Designing a nanobody against a putative arsenate reductase

The target is a putative arsenate reductase: MKRIAFLCIKNSCRSQIAEALCRHLGGDRFTCYSAGSEPGDNVDPTAVRLMQEIYGSDLSTHRPKKISDLPKIDIIVTMGCGIACPVIPGTQRIEWHIDDPVGKDYDAYWMTLIHIEDYIRTLLKE

The starting nanobody, numbered sequentially along its chain: ELQLVESGGGLVQAGGSLTVSCAASGRISGIVSMGWSRQAPGKERELVAGIGRDGTTFYADTVKGRFTISRDNAKNTLYLQMNSLKPEDTAMYYCAAIIRLTINRLKLYWGQGTQVTVSG

Co-folded model of the target and the binder:
């Protein structure tokens, strides 16, 4: 089973949603992780609310973590961390173009969730 | 261009039921999600229900158990069945659709809204 990690800068929103959706949709194919290049203190409260309402997933128990805290990873998916997310030898690197919803209204978070879901479903078809 | 047209709003007494509809036409092939939001006077718009391409549904806690979202793919029509209506449900109800424009880009479209008024 391949290990996949979702990375953004703060590991508070996009990458946390991606990790949770990865486990929900593809947990039989991937062991799913997330981290940030500059992790924040907590998962974004709106992301916690959204994931709880849609999937019953409690992200409030998650804590943002550093890339160095990850185990050996086979596939890295980056979301807006660019050069801040290092190249790790021996890993496949994929970039997803997903706008940061933090600081915007609930509809932006819905768009982000659906966008990440669409990317994960496409990945699972491969 | 995608068009979303809501209908079925109206005046209903508390405890009553109402179905609102949203007909999608035009550029419908890229739709990846649809949903209903509502906005009461002086309040922020809130998402109340949504449905994905695979039929997965979600509901806001304030409507869970009372509202049912469904989609007729043959008619490209989204429905919201609202039961046990309360005065707090009074709002303009907007249909929304997320369209995939490209692999990397989605866009959110809104209808004009249909008014639901619950008198108590």

Every structure here, and every verdict on what a change does to binding, is computed rather than measured.

1. Q: The binder's N104, in CDR3, rests against the target's H97 and hydrogen-bonds to its Y119. What does N104D do? A: Predicted affinity rises, and this variant becomes the template. D104 keeps both contacts, while the binder's V32 now meets the target's I114. A carboxylate of nearly the same shape may accept the hydrogen bond better than the amide.

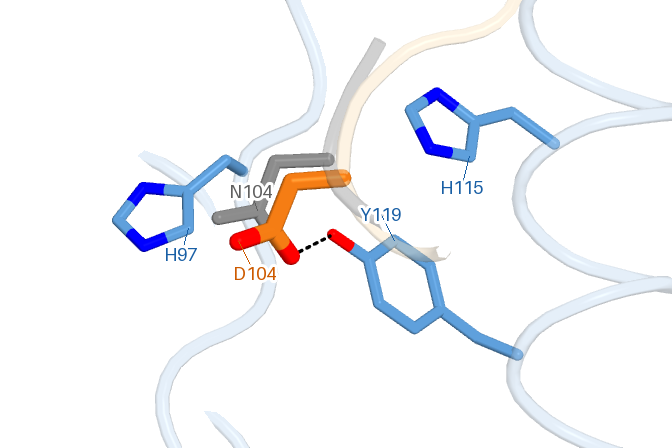
N104D, with the old side chain in gray, the new one in orange and the target's H97, H115 and Y119 in blue. Each close-up shows one of several predicted models, with close polar atoms joined by dashes; the text counts only contacts that most of the models share.

2. Q: S33 in CDR1 lies against the target's W110 and I114, hydrogen-bonding to the tryptophan. How does S33V fare? A: It ranks far below the template, and the binder can no longer be placed reliably. Valine lacks the hydroxyl and adds a branch, probably costing the hydrogen bond and crowding the site.

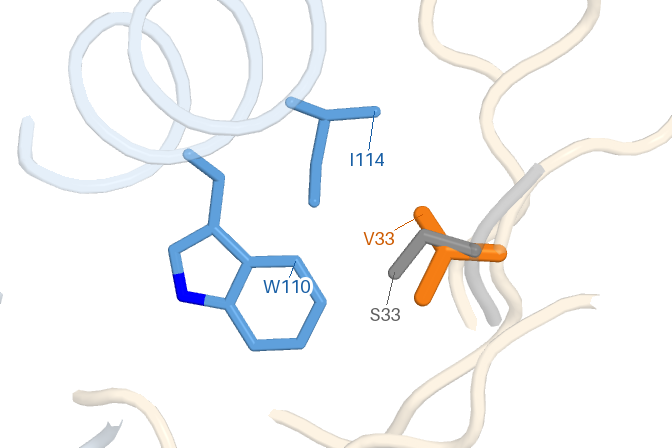
S33V beside the target's W110 and I114.

3. Q: L108 in CDR3 leans on the target's M111. What follows from L108V? A: Predicted affinity falls sharply. No dependable model of the complex emerges, but valine may be too short to preserve the nonpolar contact.

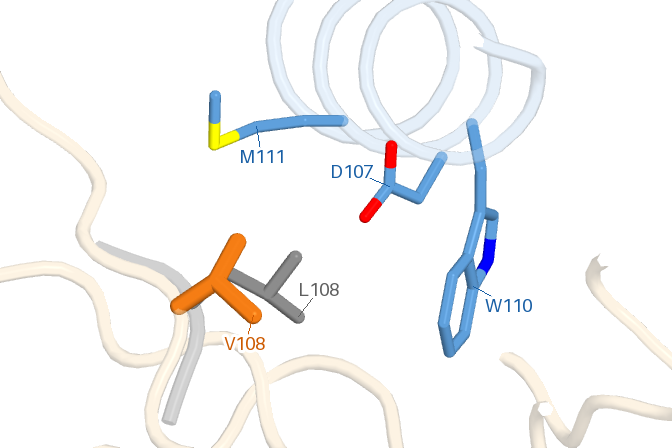
L108V with the target's D107, W110 and M111.

4. Q: The template's D104 touches the target's H97 and hydrogen-bonds to Y119. Where does D104V rank? A: Much lower. V104 makes a backbone hydrogen bond to the target's H115, but the old contacts go, and the binder's I103 loses its hold on the target's H115 and Y119. A small polar side chain seems to seat this stretch of CDR3.

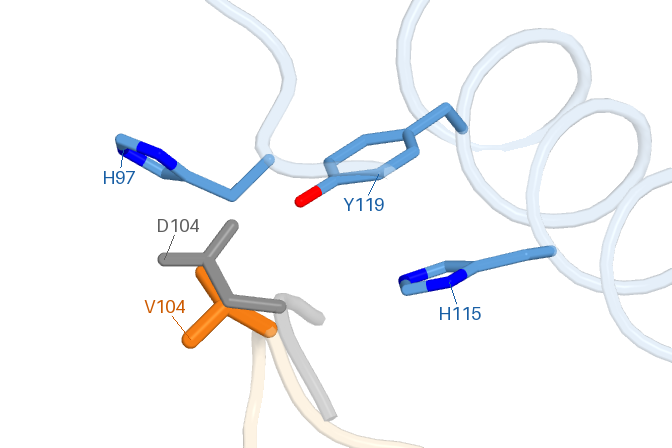
D104V near the target's H97, H115 and Y119.

5. Q: V32 in CDR1 sits against the target's I114. What is the effect of V32N? A: The change is predicted to be strongly deleterious, and the binder's placement becomes uncertain. A polar amide is presumably a poor partner for the hydrocarbon side chain of isoleucine.

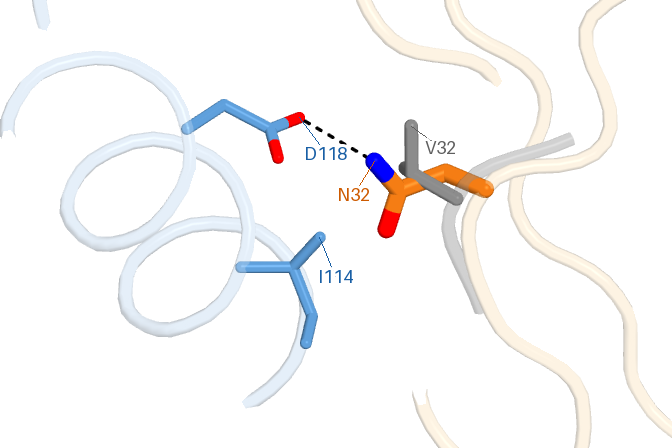
V32N with the target's I114 and D118.

6. Q: I103 in CDR3 makes backbone hydrogen bonds to the target's H115 and Y119 and lies against Y119 and T122. What happens with I103P? A: It scores far below the template. P103 only grazes Y119, and the binder shifts, parting its V32 from the target's I114. Proline restricts the backbone and has no amide hydrogen, so it probably disturbs the loop shape those bonds require.

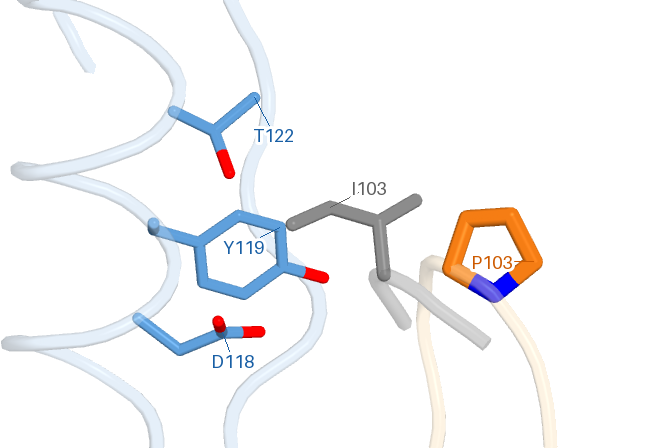
I103P beside the target's D118, Y119 and T122.

7. Q: Return to the binder's D104, with its target partners H97 and Y119. How does D104W compare? A: Predicted affinity falls steeply. W104 touches Y119 without the hydrogen bond. The binder's I103 loses its bond to the target's H115 and its packing against Y119, and V32 leaves the target's I114. The large ring appears to unsettle the loop.

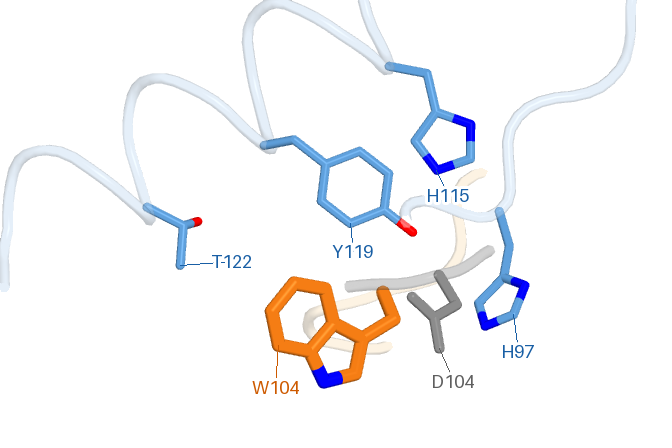
D104W among the target's H97, H115, Y119 and T122.

8. Q: R100 in CDR3 lies against the target's D118 and forms a salt bridge with it. What comes of R100G? A: This step ranks much lower. G100 holds no lasting contact with the target, and the binder's I103 separates from the target's T122. The missing charge pair is the likely cause, perhaps compounded by a more flexible loop.

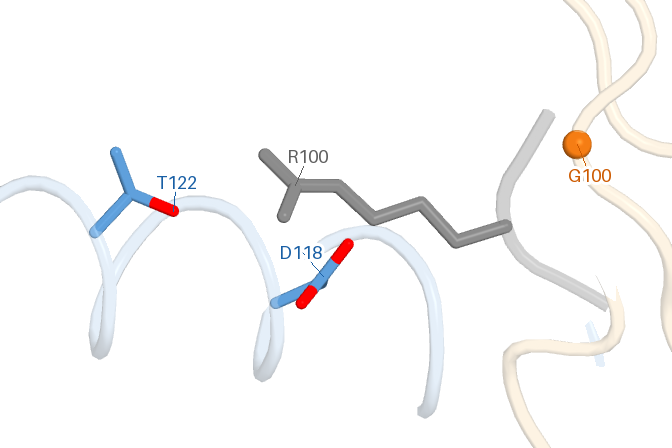
R100G with the target's D118 and T122.

9. Q: The binder's I103 combines backbone bonds to the target's H115 and Y119 with packing against Y119 and T122. What does I103Y do? A: It is predicted to be highly deleterious. Y103 still meets Y119, but the backbone bonds vanish, as does the contact of the binder's V32 with the target's I114. The ring may not fit with the backbone in its bonding position.

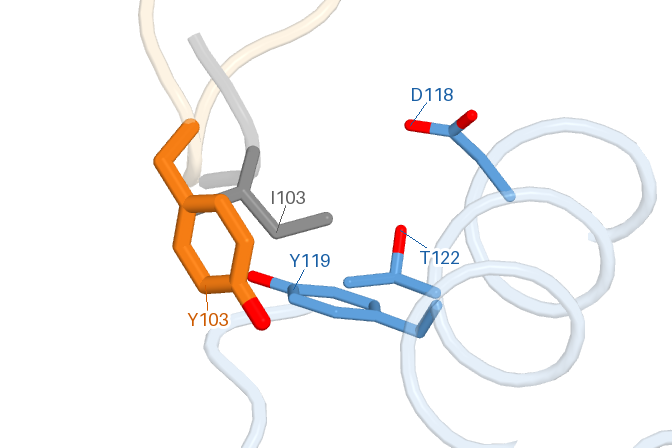
I103Y near the target's D118, Y119 and T122.

10. Q: The template's L108 contacts the target's M111. How does L108Y fare? A: It ranks far lower, leaving no trustworthy arrangement of the two proteins. Since valine also does badly, the site seems to suit leucine's particular length and shape.

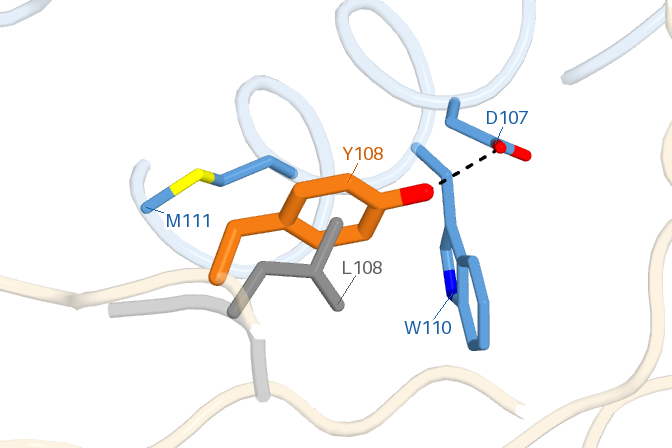
L108Y beside the target's D107, W110 and M111.

11. Q: K107 in CDR3 just brushes the target's M111. What follows from K107A? A: Predicted affinity falls. A107 makes the same glancing contact, so the contacts do not explain the loss.

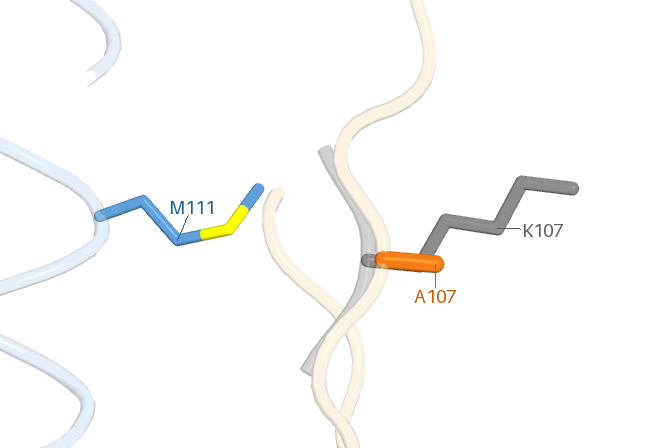
K107A with the target's M111.

12. Q: The binder's V32 rests on the target's I114. Where does V32L rank? A: It scores above the template and replaces it, carrying N104D along. L32 keeps I114 and also reaches the target's D118. Elsewhere, the binder's L108 gains the target's D107, while I103 gives up the target's T122. Leucine probably helps by covering more surface while staying nonpolar.

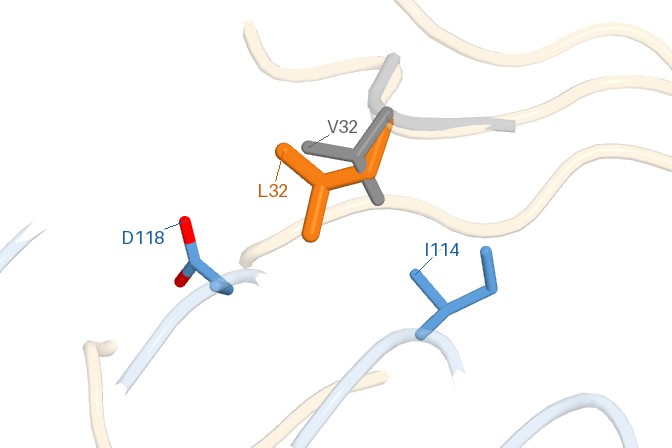
V32L near the target's I114 and D118.

13. Q: In this template, R100 pairs with the target's D118 and hydrogen-bonds to its T122. What is the effect of R100E? A: Predicted affinity drops a long way, and the complex cannot be modelled with confidence. Glutamate would face another negative charge, plausibly turning attraction into repulsion.

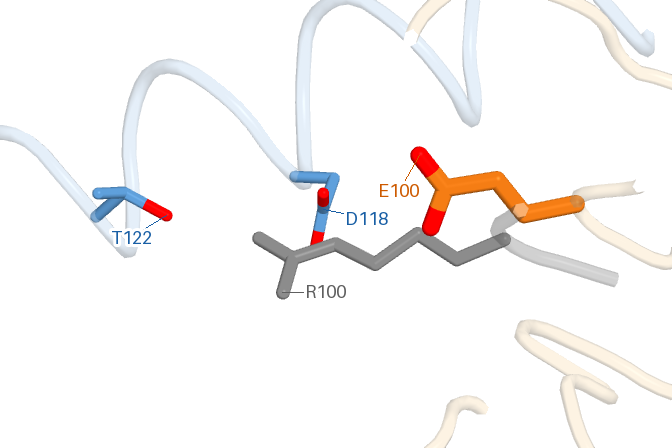
R100E beside the target's D118 and T122.

14. Q: G52 in CDR2 has no consistent contact with the target. What happens with G52L? A: The change is predicted to be beneficial and joins the template. L52 lightly touches the target's I54, Y55, L113, I114 and E117. It may fill a gap over this largely nonpolar patch, though such faint contacts make the explanation tentative.

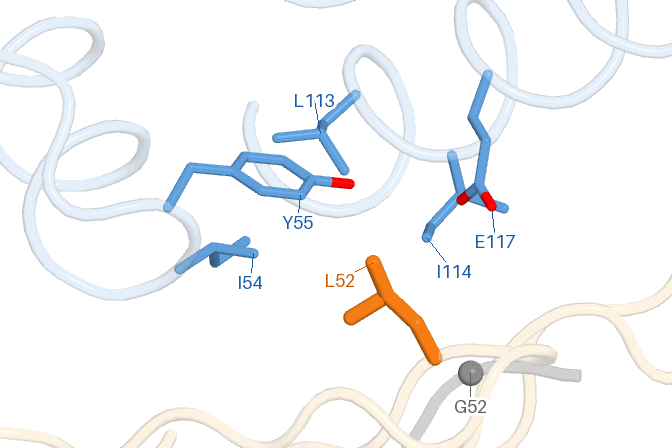
G52L among the target's I54, Y55, L113, I114 and E117.

15. Q: The binder's S33 still hydrogen-bonds to the target's W110 and nestles against it and I114. How does S33G compare? A: It ranks lower. G33 only skims that tryptophan, and the binder's L108 loses contact with it. Taken with S33V, this suggests that the site favors a small side chain bearing a hydroxyl.

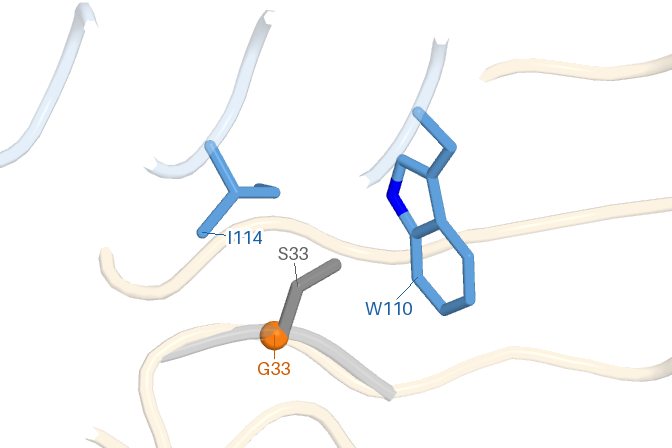
S33G with the target's W110 and I114.

16. Q: L106 in CDR3 lies across the target's I114 and H115. What comes of L106W? A: It scores far below the template. W106 touches the target's M111, H115, D118 and Y119 and hydrogen-bonds to D118. However, it leaves I114, and the binder's I103 loses its bond to H115 and its packing against Y119. The added bulk seems to displace contacts worth more than those it makes.

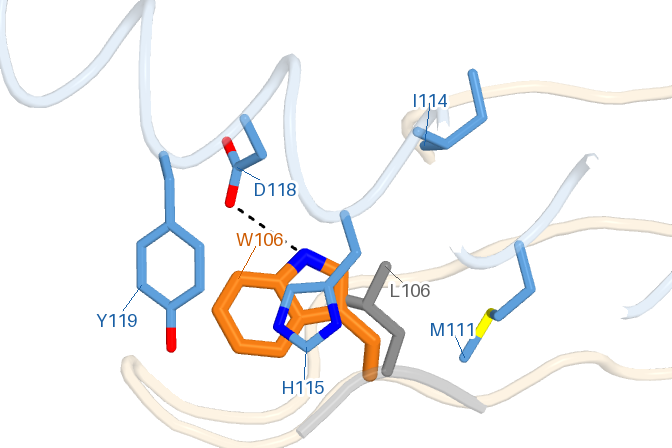
L106W near the target's M111, I114, H115, D118 and Y119.

The best design combines V32L, G52L and N104D, has a confidently predicted interface and ranks far above the start: ELQLVESGGGLVQAGGSLTVSCAASGRISGILSMGWSRQAPGKERELVAGILRDGTTFYADTVKGRFTISRDNAKNTLYLQMNSLKPEDTAMYYCAAIIRLTIDRLKLYWGQGTQVTVSG

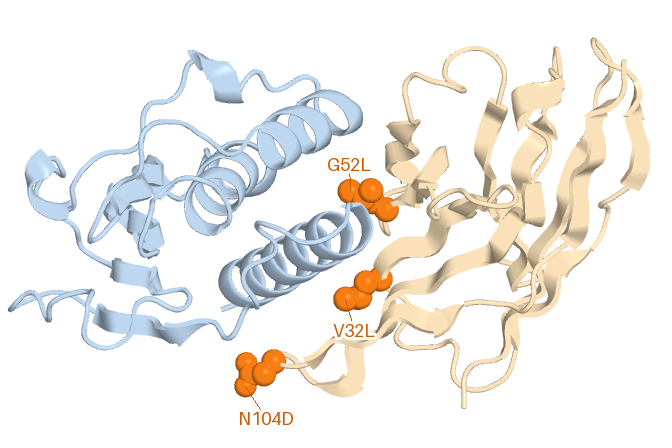
The whole final complex, with the target in pale blue, the binder in pale orange and the side chains that differ from the start as orange spheres.

The predictions favor a binder that covers the target's nonpolar helical surface at W110, M111 and I114. The binder's L32, S33, I98, L106 and L108 do much of this, alongside L47, F58 and A96. Among the residues tried, leucine is preferred at binder positions 32, 52, 106 and 108, and serine at 33. Lysine ranks above alanine at 107, for reasons that remain unclear.

Around that surface, the predictions favor matched charges and hydrogen bonds. The binder's R100 pairs with the target's D118, I103 keeps backbone bonds to the target's H115 and Y119, and aspartate at binder position 104 bonds to Y119. In CDR2, R53 forms modelled salt bridges with the target's E117 and D118, and D54 with its R121, although no step tests them.

The changes to avoid, as predicted, are removing or reversing the binder's charge at 100, a polar amide at 32, losing the hydroxyl at 33, proline at 103, valine at 104 or 108, and large aromatic rings at 103, 104, 106 or 108.